Scientist: The target is a helicase associated domain protein from Streptomyces, possibly just one domain of it.

Target sequence: MQLLELFLHRHGRAPTARETLRVDGDTVQIGAWLAKARTKHRADGLPDEHASLVAALFDGDWTNDTAQPVALV

Starting minibinder: SEELERIYRIIRIRARQYNRRDRIPNRYLRRLRAAREAGEEEEAREVARIYRRLNDIADKYMFALMRALVAYIRTFRRLAAAA

Here is the predicted structure of the unmutated complex.
């Protein structure tokens, strides 16, 4: 399972715009999406429910591109 | 774990659903950038409206995927703490 590559060991920080989430044979451009979500959040365009959901995937302030994904191991 | 495997299968489905929706907005984003560089204000406004609507649809699928990711993480941590 490729979930761990994104959240445990990739860079000790939030994914860059080119970084991906690998799920078996599928690749999700989560880094590109996160970059867009941060821009939307700064413009107050992201509902609190959605911002909380993204925040649950990171240790620290997810709106900062130095934030680290939560560790599974 | 059967519980983790079940959630992982949901993650797979939702990743595919999101990927199908993500491709369309990306094409419009490229058109928007081109229109802005060319100074085509009316074209840029029209494409921006289309991009925003298509991106909102894709975002719904990403949040569904993220709910499954959070569920996986919480379940993994619960099982690890019980070991």
């Amino acid at each position: 399972m490729q979930l761990l590559e994104l959240f445990l060991h990739r860079h000790g920080r939030a994914p860059t715009a080119r970084e991906t989430l690998r799920v078996d044979g599928d690749t999700v451009q989560i880094g590109a999406w996160l970059a867009k979500a941060r821009t939307k959040h700064r413009a107050d365009g992201l509902p609190d429910e959605h911002a909380s959901l993204v925040a649950a995937l990171f240790d620290g302030d997810w709106t900062n591109d130095t934030a680290q994904p939560v560790a599974l191991v | 774990s059967e519980e983790l495997e079940r959630i992982y299968r949901i993650i797979r489905i939702r990743a595919r659903q999101y990927n199908r929706r993500d491709r369309i907005p990306n094409r419009y984003l490229r058109r928007l950038r081109a229109a802005r560089e060319a100074g085509e204000e009316e074209e840029a406004r029209e494409v921006a409206r289309i991009y925003r609507r298509l991106n909102d649809i894709a975002d719904k699928y990403m949040f569904a995927l993220m709910r499954a990711l959070v569920a996986y993480i919480r379940t993994f941590r619960r099982l690890a703490a019980a070991a």

Colleague: All structures and shifts in binding described here are predicted, not measured.

Scientist: The first trial is Tyr8Lys. Tyr8, in the binder's first helix, rests against the target's Met1, Val23 and Asp24 and hydrogen-bonds to the Asp24 backbone. Is this a gain-of-affinity change?

Colleague: No, predicted affinity is about the same, so the starting design stays. The lysine only grazes target Met1, which suggests that the tyrosine's contacts are dispensable.

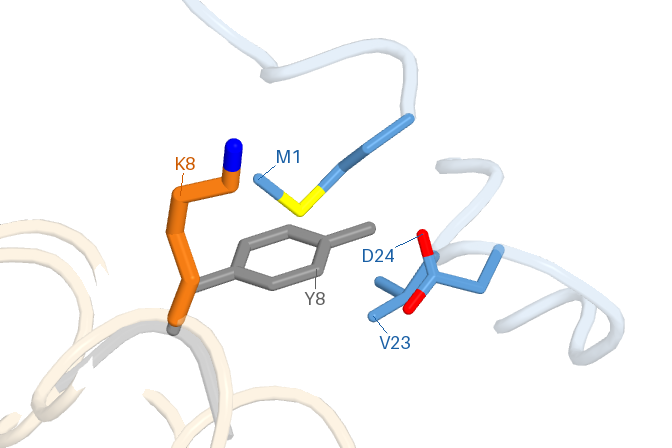
Tyr8Lys beside target Met1, Val23 and Asp24, with the old side chain gray, the new one orange and target residues blue. Dashes in these pictures mark polar contacts in a single prediction; the description keeps to bonds found in a majority of the models.

Scientist: Binder Tyr18, in the same helix, touches target Val28 and Trp33. How does Tyr18Ile fare compared with the best design so far?

Colleague: It is predicted to fare worse. Isoleucine keeps target Val28 but loses Trp33, probably because it lacks the ring's reach. Binder Tyr8 also loses its backbone hydrogen bond, and binder Met66 parts from target Val54.

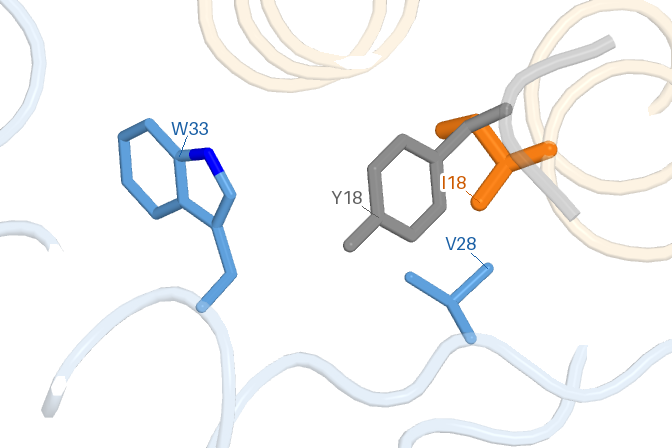
Tyr18Ile with target Val28 and Trp33.

Scientist: Leu65, in the binder's second helix, also lies against target Val28. Does Leu65Lys leave affinity intact?

Colleague: No, predicted affinity drops sharply. No reliable bound arrangement emerges, so the lysine's contacts are unknown. A likely cost is putting a charge against a nonpolar patch, away from water.

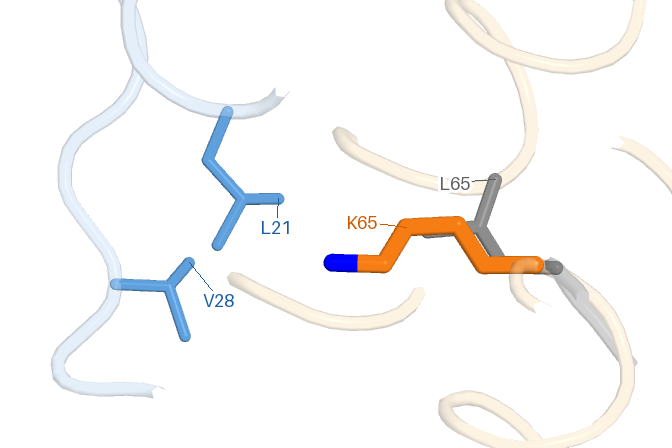
Leu65Lys with target Leu21 and Val28.

Scientist: Binder Phe63, also in the second helix, sits against target Trp33, His50 and Leu53. Would Phe63Leu bind better or worse?

Colleague: Neither; predicted binding is about the same, and the change is not kept. Leucine retains target His50 and Leu53 and trades Trp33 for Glu49. A hydrophobic side chain seems sufficient here, even without a ring.

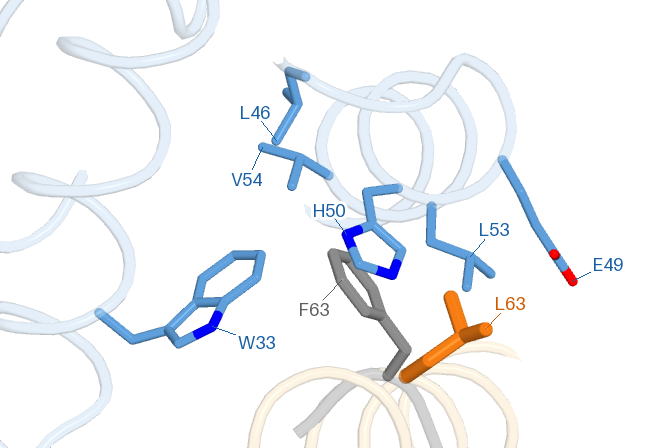
Phe63Leu with target Trp33, Glu49, His50 and Leu53.

Scientist: Next is Tyr8Val + Arg16Ile + Leu65Arg + Arg67His. Binder Tyr8 and Leu65 have the contacts already described. Binder Arg16 touches target Asp26, while binder Arg67 pairs with target Glu49 and leans on Leu53. Does this combination gain affinity?

Colleague: No, it greatly reduces predicted affinity, and the binder cannot be placed with confidence. A charge at position 65 is a plausible cause, given the lysine result, but the four changes cannot be separated.

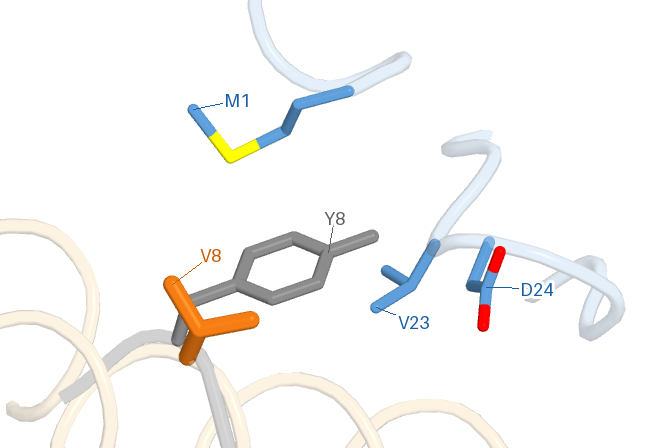
Tyr8Val, with the variant laid onto the earlier design's pose, near target Met1, Val23 and Asp24.

Scientist: How does Arg12Phe + Asn19His + Asp56Asn + Ile73Val fare? Binder Arg12 touches target Val23 and forms a salt bridge with Asp24. Binder Asn19 hydrogen-bonds to the target's Thr27 backbone and touches Val28. Binder Asp56 has no lasting partner, and binder Ile73 meets target Val70 and Leu72.

Colleague: It fares far worse in the prediction, with no dependable structure for the complex. Disturbing a salt bridge and a hydrogen bond together could be costly, though no single change can be blamed.

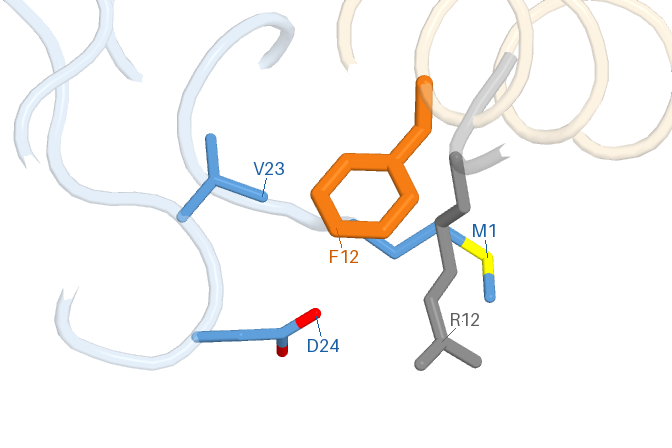
Arg12Phe with target Met1, Val23 and Asp24.

Scientist: Binder Asp59 lies against target Trp33, hydrogen-bonds to it and pairs with target Lys40. Does Tyr8Phe + Asp59Phe + Phe63Asn + Arg67Asn, which also replaces three contact residues we have met, leave affinity intact?

Colleague: No, computed affinity falls steeply, and the binding mode is uncertain. The set removes two salt-bridging side chains and makes position 63 polar, any of which might contribute.

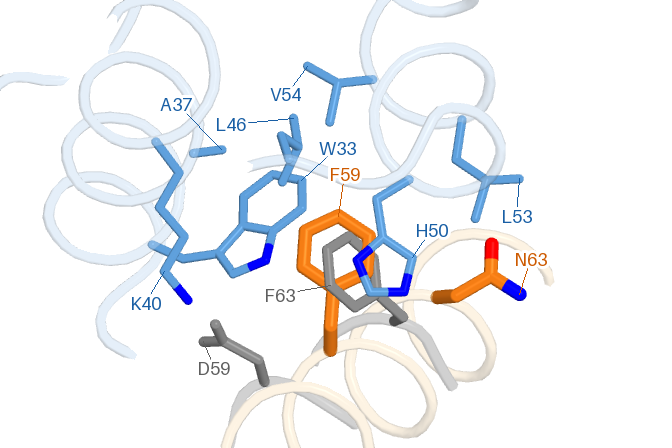
Asp59Phe + Phe63Asn with target Trp33, Lys40, His50 and Leu53.

Scientist: Back to binder Tyr8, beside target Met1, Val23 and Asp24. Would Tyr8Arg bind better or worse than the best design so far?

Colleague: Neither; it is predicted to bind about equally, so tyrosine stays. Arginine lies along target Met1 and hydrogen-bonds to its backbone. As with lysine, this site appears to accept a long, positively charged side chain.

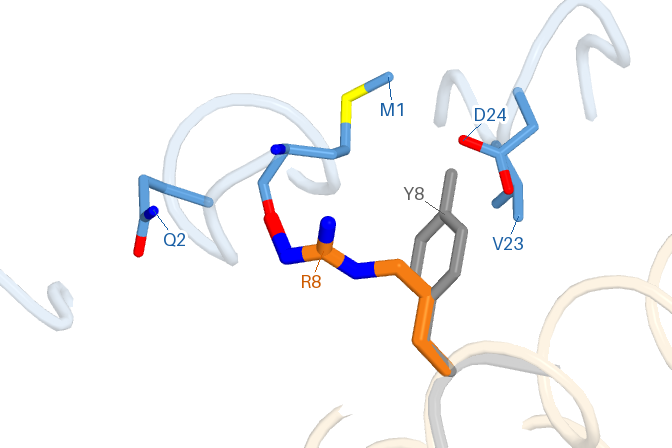
Tyr8Arg with target Met1, Gln2, Val23 and Asp24.

Scientist: Phe63Arg replaces the binder's ring against target Trp33, His50 and Leu53. Is that a gain-of-affinity change?

Colleague: No, predicted affinity is much lower, and there is no trustworthy pose to inspect. Since leucine is tolerated, the trouble is probably a long, charged side chain on a largely nonpolar surface, more than the missing ring.

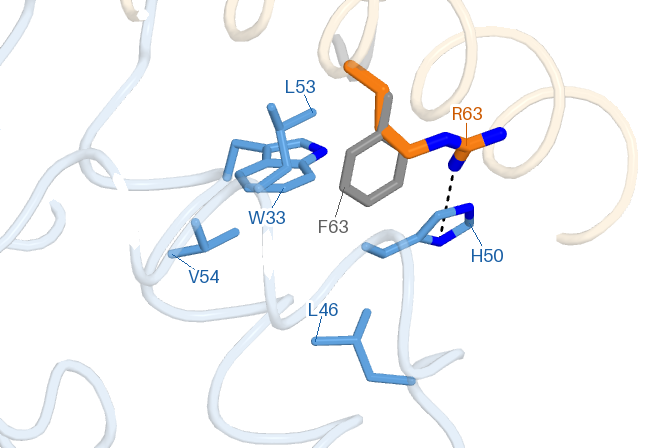
Phe63Arg with target Trp33, His50 and Leu53.

Scientist: How does Phe63Pro fare, at that same spot among those three target residues?

Colleague: It is predicted to fare far worse. Proline touches only target His50. Elsewhere, binder Tyr8 and Ile11 pick up target Leu4, binder Tyr72 picks up target Leu8, and binder Ile73 loses target Val70. Proline covers less surface and lacks the backbone hydrogen-bond donor a helix uses, so both packing and helix shape may suffer.

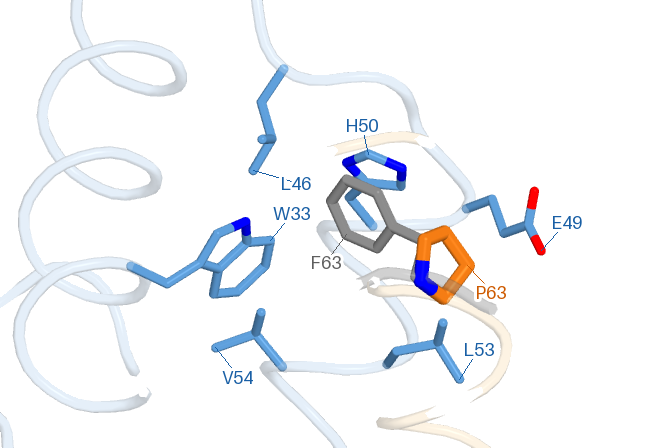
Phe63Pro with target Trp33, Glu49, His50 and Leu53.

Scientist: Does Arg12Leu + Arg16Val + Tyr18Phe + Tyr51Trp leave affinity intact? The binder's two arginines cover target Val23, Asp24 and Asp26, its Tyr18 spans target Val28 and Trp33, and its Tyr51 just brushes target Lys36.

Colleague: No, predicted affinity drops a long way, and the binder shifts. Its new residues at 12, 16 and 51 hold no steady contacts, and its Phe18 keeps only target Val28. Binder Tyr8 and Ile11 lose target Val23, and the bond to the Asp24 backbone goes too. Together, the changes seem to loosen the first helix's hold.

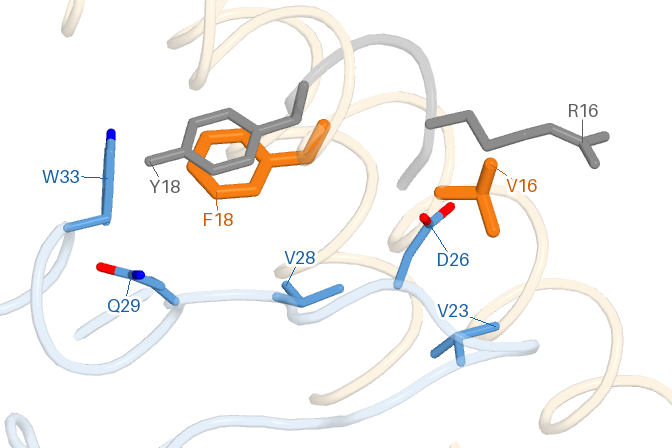
Tyr18Phe + Arg16Val with target Val23, Asp26, Val28 and Trp33.

Scientist: Tyr72, late in the binder's second helix, rests on target Leu3. Would Tyr72Asp bind better or worse?

Colleague: Far worse, by the prediction, and no convincing complex forms. A short, charged aspartate is probably a poor substitute for a broad ring next to leucine.

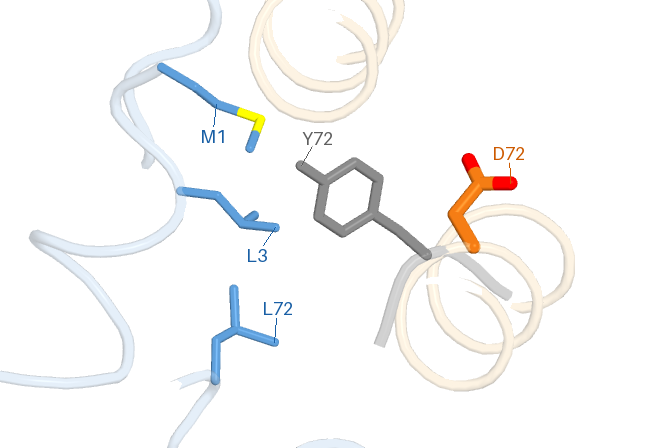
Tyr72Asp, laid onto the earlier design's pose, with target Met1, Leu3 and Leu72.

Scientist: Next is Arg12Phe + Asp22Trp + Asn55Trp + Tyr72Ile. Binder Arg12 pairs with target Asp24, and binder Tyr72 meets target Leu3. Binder Asp22 skims target Gln29 and Lys36, and binder Asn55 skims target Lys36 and Lys40. Does affinity improve?

Colleague: No, modelled affinity is greatly reduced, with the binder's placement unresolved. Every set that replaces Arg12 has done badly, hinting that its salt bridge matters, but other changes always accompany it.

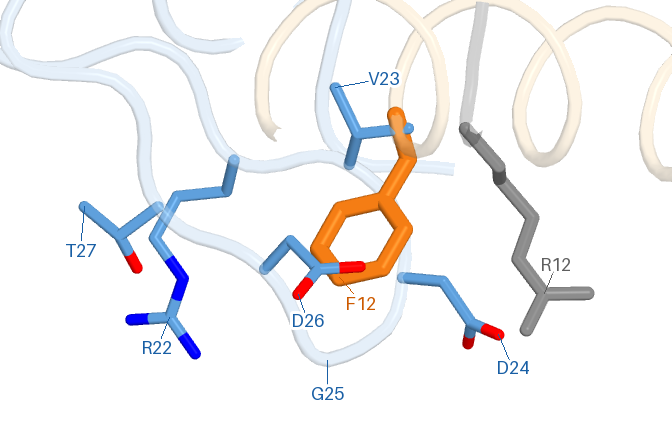
Arg12Phe, with the variant laid onto the earlier design's pose, near target Val23, Asp24 and Asp26.

Scientist: How does Leu65Glu fare, replacing the binder's leucine against target Val28?

Colleague: It is predicted to fare far worse, again without a reliable pose. Both positive and negative charges do badly here, which points to a need for nonpolar packing.

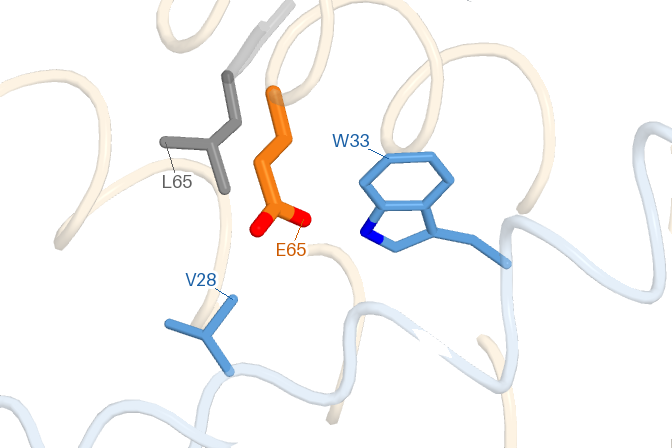
Leu65Glu with target Val28 and Trp33.

Scientist: And does Phe63Asp, where the binder's ring meets target Trp33, His50 and Leu53, leave affinity intact?

Colleague: No, predicted affinity drops heavily, and no contacts can be assigned with confidence. Aspartate is likely too short and too polar for this patch, which appears to reject either charge.

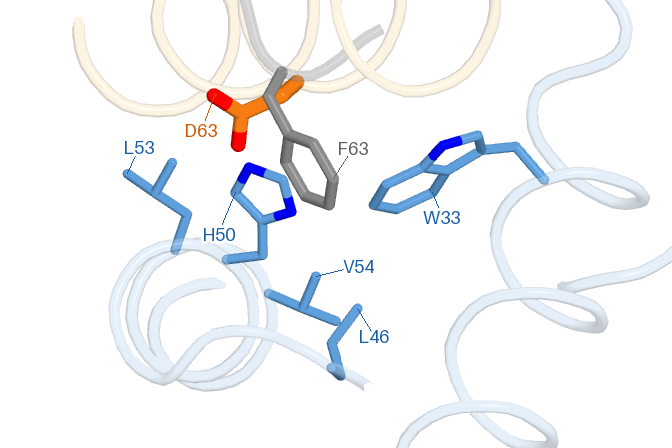
Phe63Asp with target Trp33, His50 and Leu53.

Scientist: Ile73, in the binder's second helix, touches target Val70 and Leu72. Would Ile73Arg bind better or worse?

Colleague: Better, according to the prediction, and it becomes the best design so far. Arginine lies against target Leu8 and Leu57, hydrogen-bonds to the backbones of target Ala56 and Leu57, and forms a salt bridge with the target's Asp59. Binder Arg77 now pairs with that aspartate too, while binder Phe76 leaves target Leu72. The gain plausibly comes from arginine's length: its stem packs while its tip reaches polar partners that isoleucine cannot use.

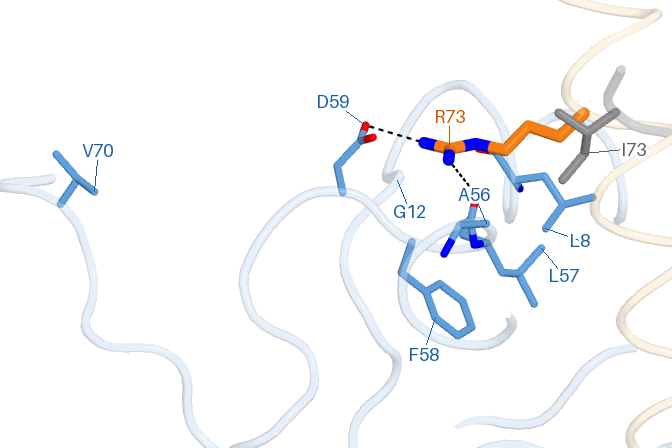
Ile73Arg with target Leu8, Ala56, Leu57, Asp59 and Val70.

Scientist: With Arg73 carried forward, the next trial is Leu4His. Leu4, early in the binder's first helix, hardly reaches target Glu5. Is this a gain-of-affinity change?

Colleague: No, it reduces predicted affinity. Histidine hydrogen-bonds to target Glu5, and binder Leu69 gains contact with the target's Leu4, so the contacts do not explain the loss.

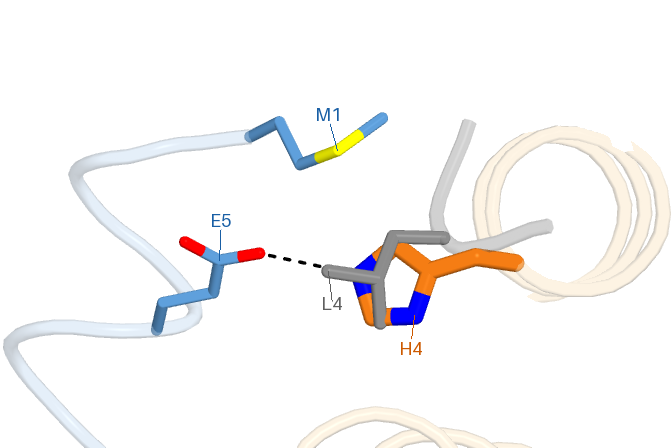
Leu4His with target Met1 and Glu5.

Scientist: How does Asn19Leu + Arg52Ala + Arg73Ile + Phe76Tyr fare? Binder Asn19 bonds to the target's Thr27 backbone, binder Arg52 has no steady partner, binder Arg73 holds the network just described, and binder Phe76 now touches target Glu5 and His9.

Colleague: It is predicted to fare far worse than the best design so far. Binder Leu19 touches target Asp26, Thr27 and Val28 without the hydrogen bond. Binder Ile73 returns to target Val70 and Leu72, and binder Tyr76 meets target Leu72 and Val73. Both salt bridges to target Asp59 vanish, and binder Leu69 loses target Leu57. Undoing Arg73 probably explains part of the loss, but the other changes may add to it.

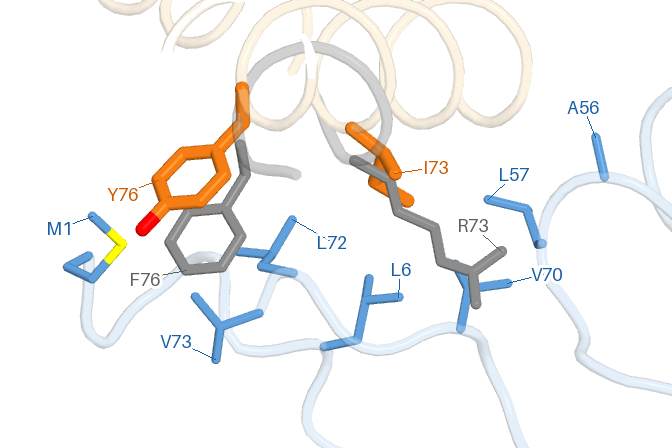
Arg73Ile + Phe76Tyr with target Ala56, Leu57, Val70, Leu72 and Val73.

Scientist: Does Leu29Glu + Phe63Met + Met66Ile + Val70Ile leave affinity intact? Leu29, in the binder's first helix, has no stable target contact. In its second helix, Phe63 meets target Trp33, His50 and Leu53; Met66 meets target Trp33, Leu53, Val54 and Leu57; and Val70 meets target Ala56 and Leu57.

Colleague: Predicted affinity actually increases, and all four changes are kept. Binder Glu29 forms a salt bridge with target Lys36, and binder Met63 keeps the ring's three partners. Binder Ile66 gives up only target Val54, while binder Ile70 adds target Leu53. Binder Arg67 also regains its salt bridge with target Glu49. Added charge pairing around a refitted hydrophobic core may be the reason, though no change is isolated.

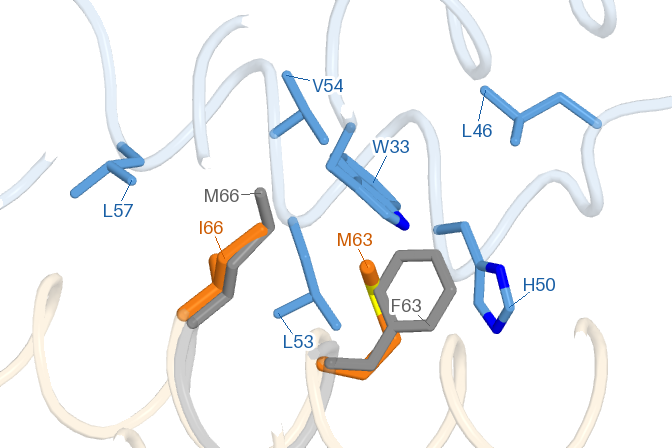
Met66Ile + Phe63Met with target Trp33, His50, Leu53, Val54 and Leu57.

Scientist: Which design is best overall?

Colleague: The one carrying Leu29Glu + Phe63Met + Met66Ile + Val70Ile + Ile73Arg. It is predicted to bind far better than the start, with a confidently modelled interface.

Final sequence: SEELERIYRIIRIRARQYNRRDRIPNRYERRLRAAREAGEEEEAREVARIYRRLNDIADKYMMALIRALIAYRRTFRRLAAAA

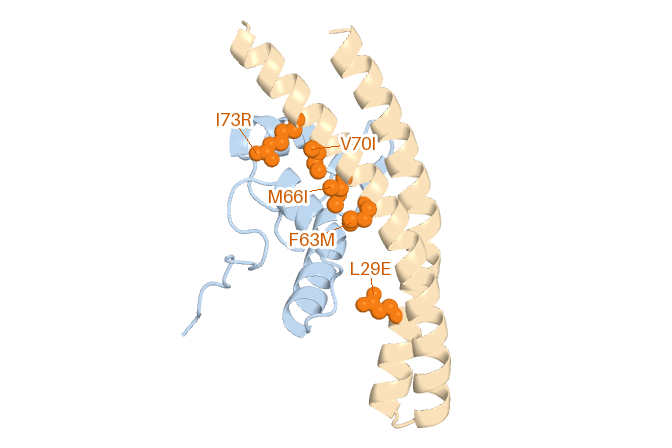
The whole final complex, with the target pale blue, the binder pale orange and side chains that differ from the start as orange spheres.

Scientist: What does this target want from a binder?

Colleague: The predictions favor a nonpolar face on the second helix, with binder positions 62, 63, 65, 66, 69 and 70 covering target Leu21, Val28, Trp33, Leu53 and Leu57. Leucine suits binder position 65, and position 63 accepts phenylalanine, leucine or, within the final combination, methionine. Tyrosine is favored over isoleucine at 18 and over aspartate at 72, whereas position 8 tolerates lysine or arginine.

Around that face, they favor matched charges. The clearest case is binder Arg73 reaching target Asp59, joined by binder Arg77. The binder's Arg12, Glu29, Asp59 and Arg67 pair with the target's Asp24, Lys36, Lys40 and Glu49 respectively, though none is tested alone. The predictions argue against either charge at 63 or 65, proline at 63, and assuming that an extra hydrogen bond, like that of binder His4, means tighter binding.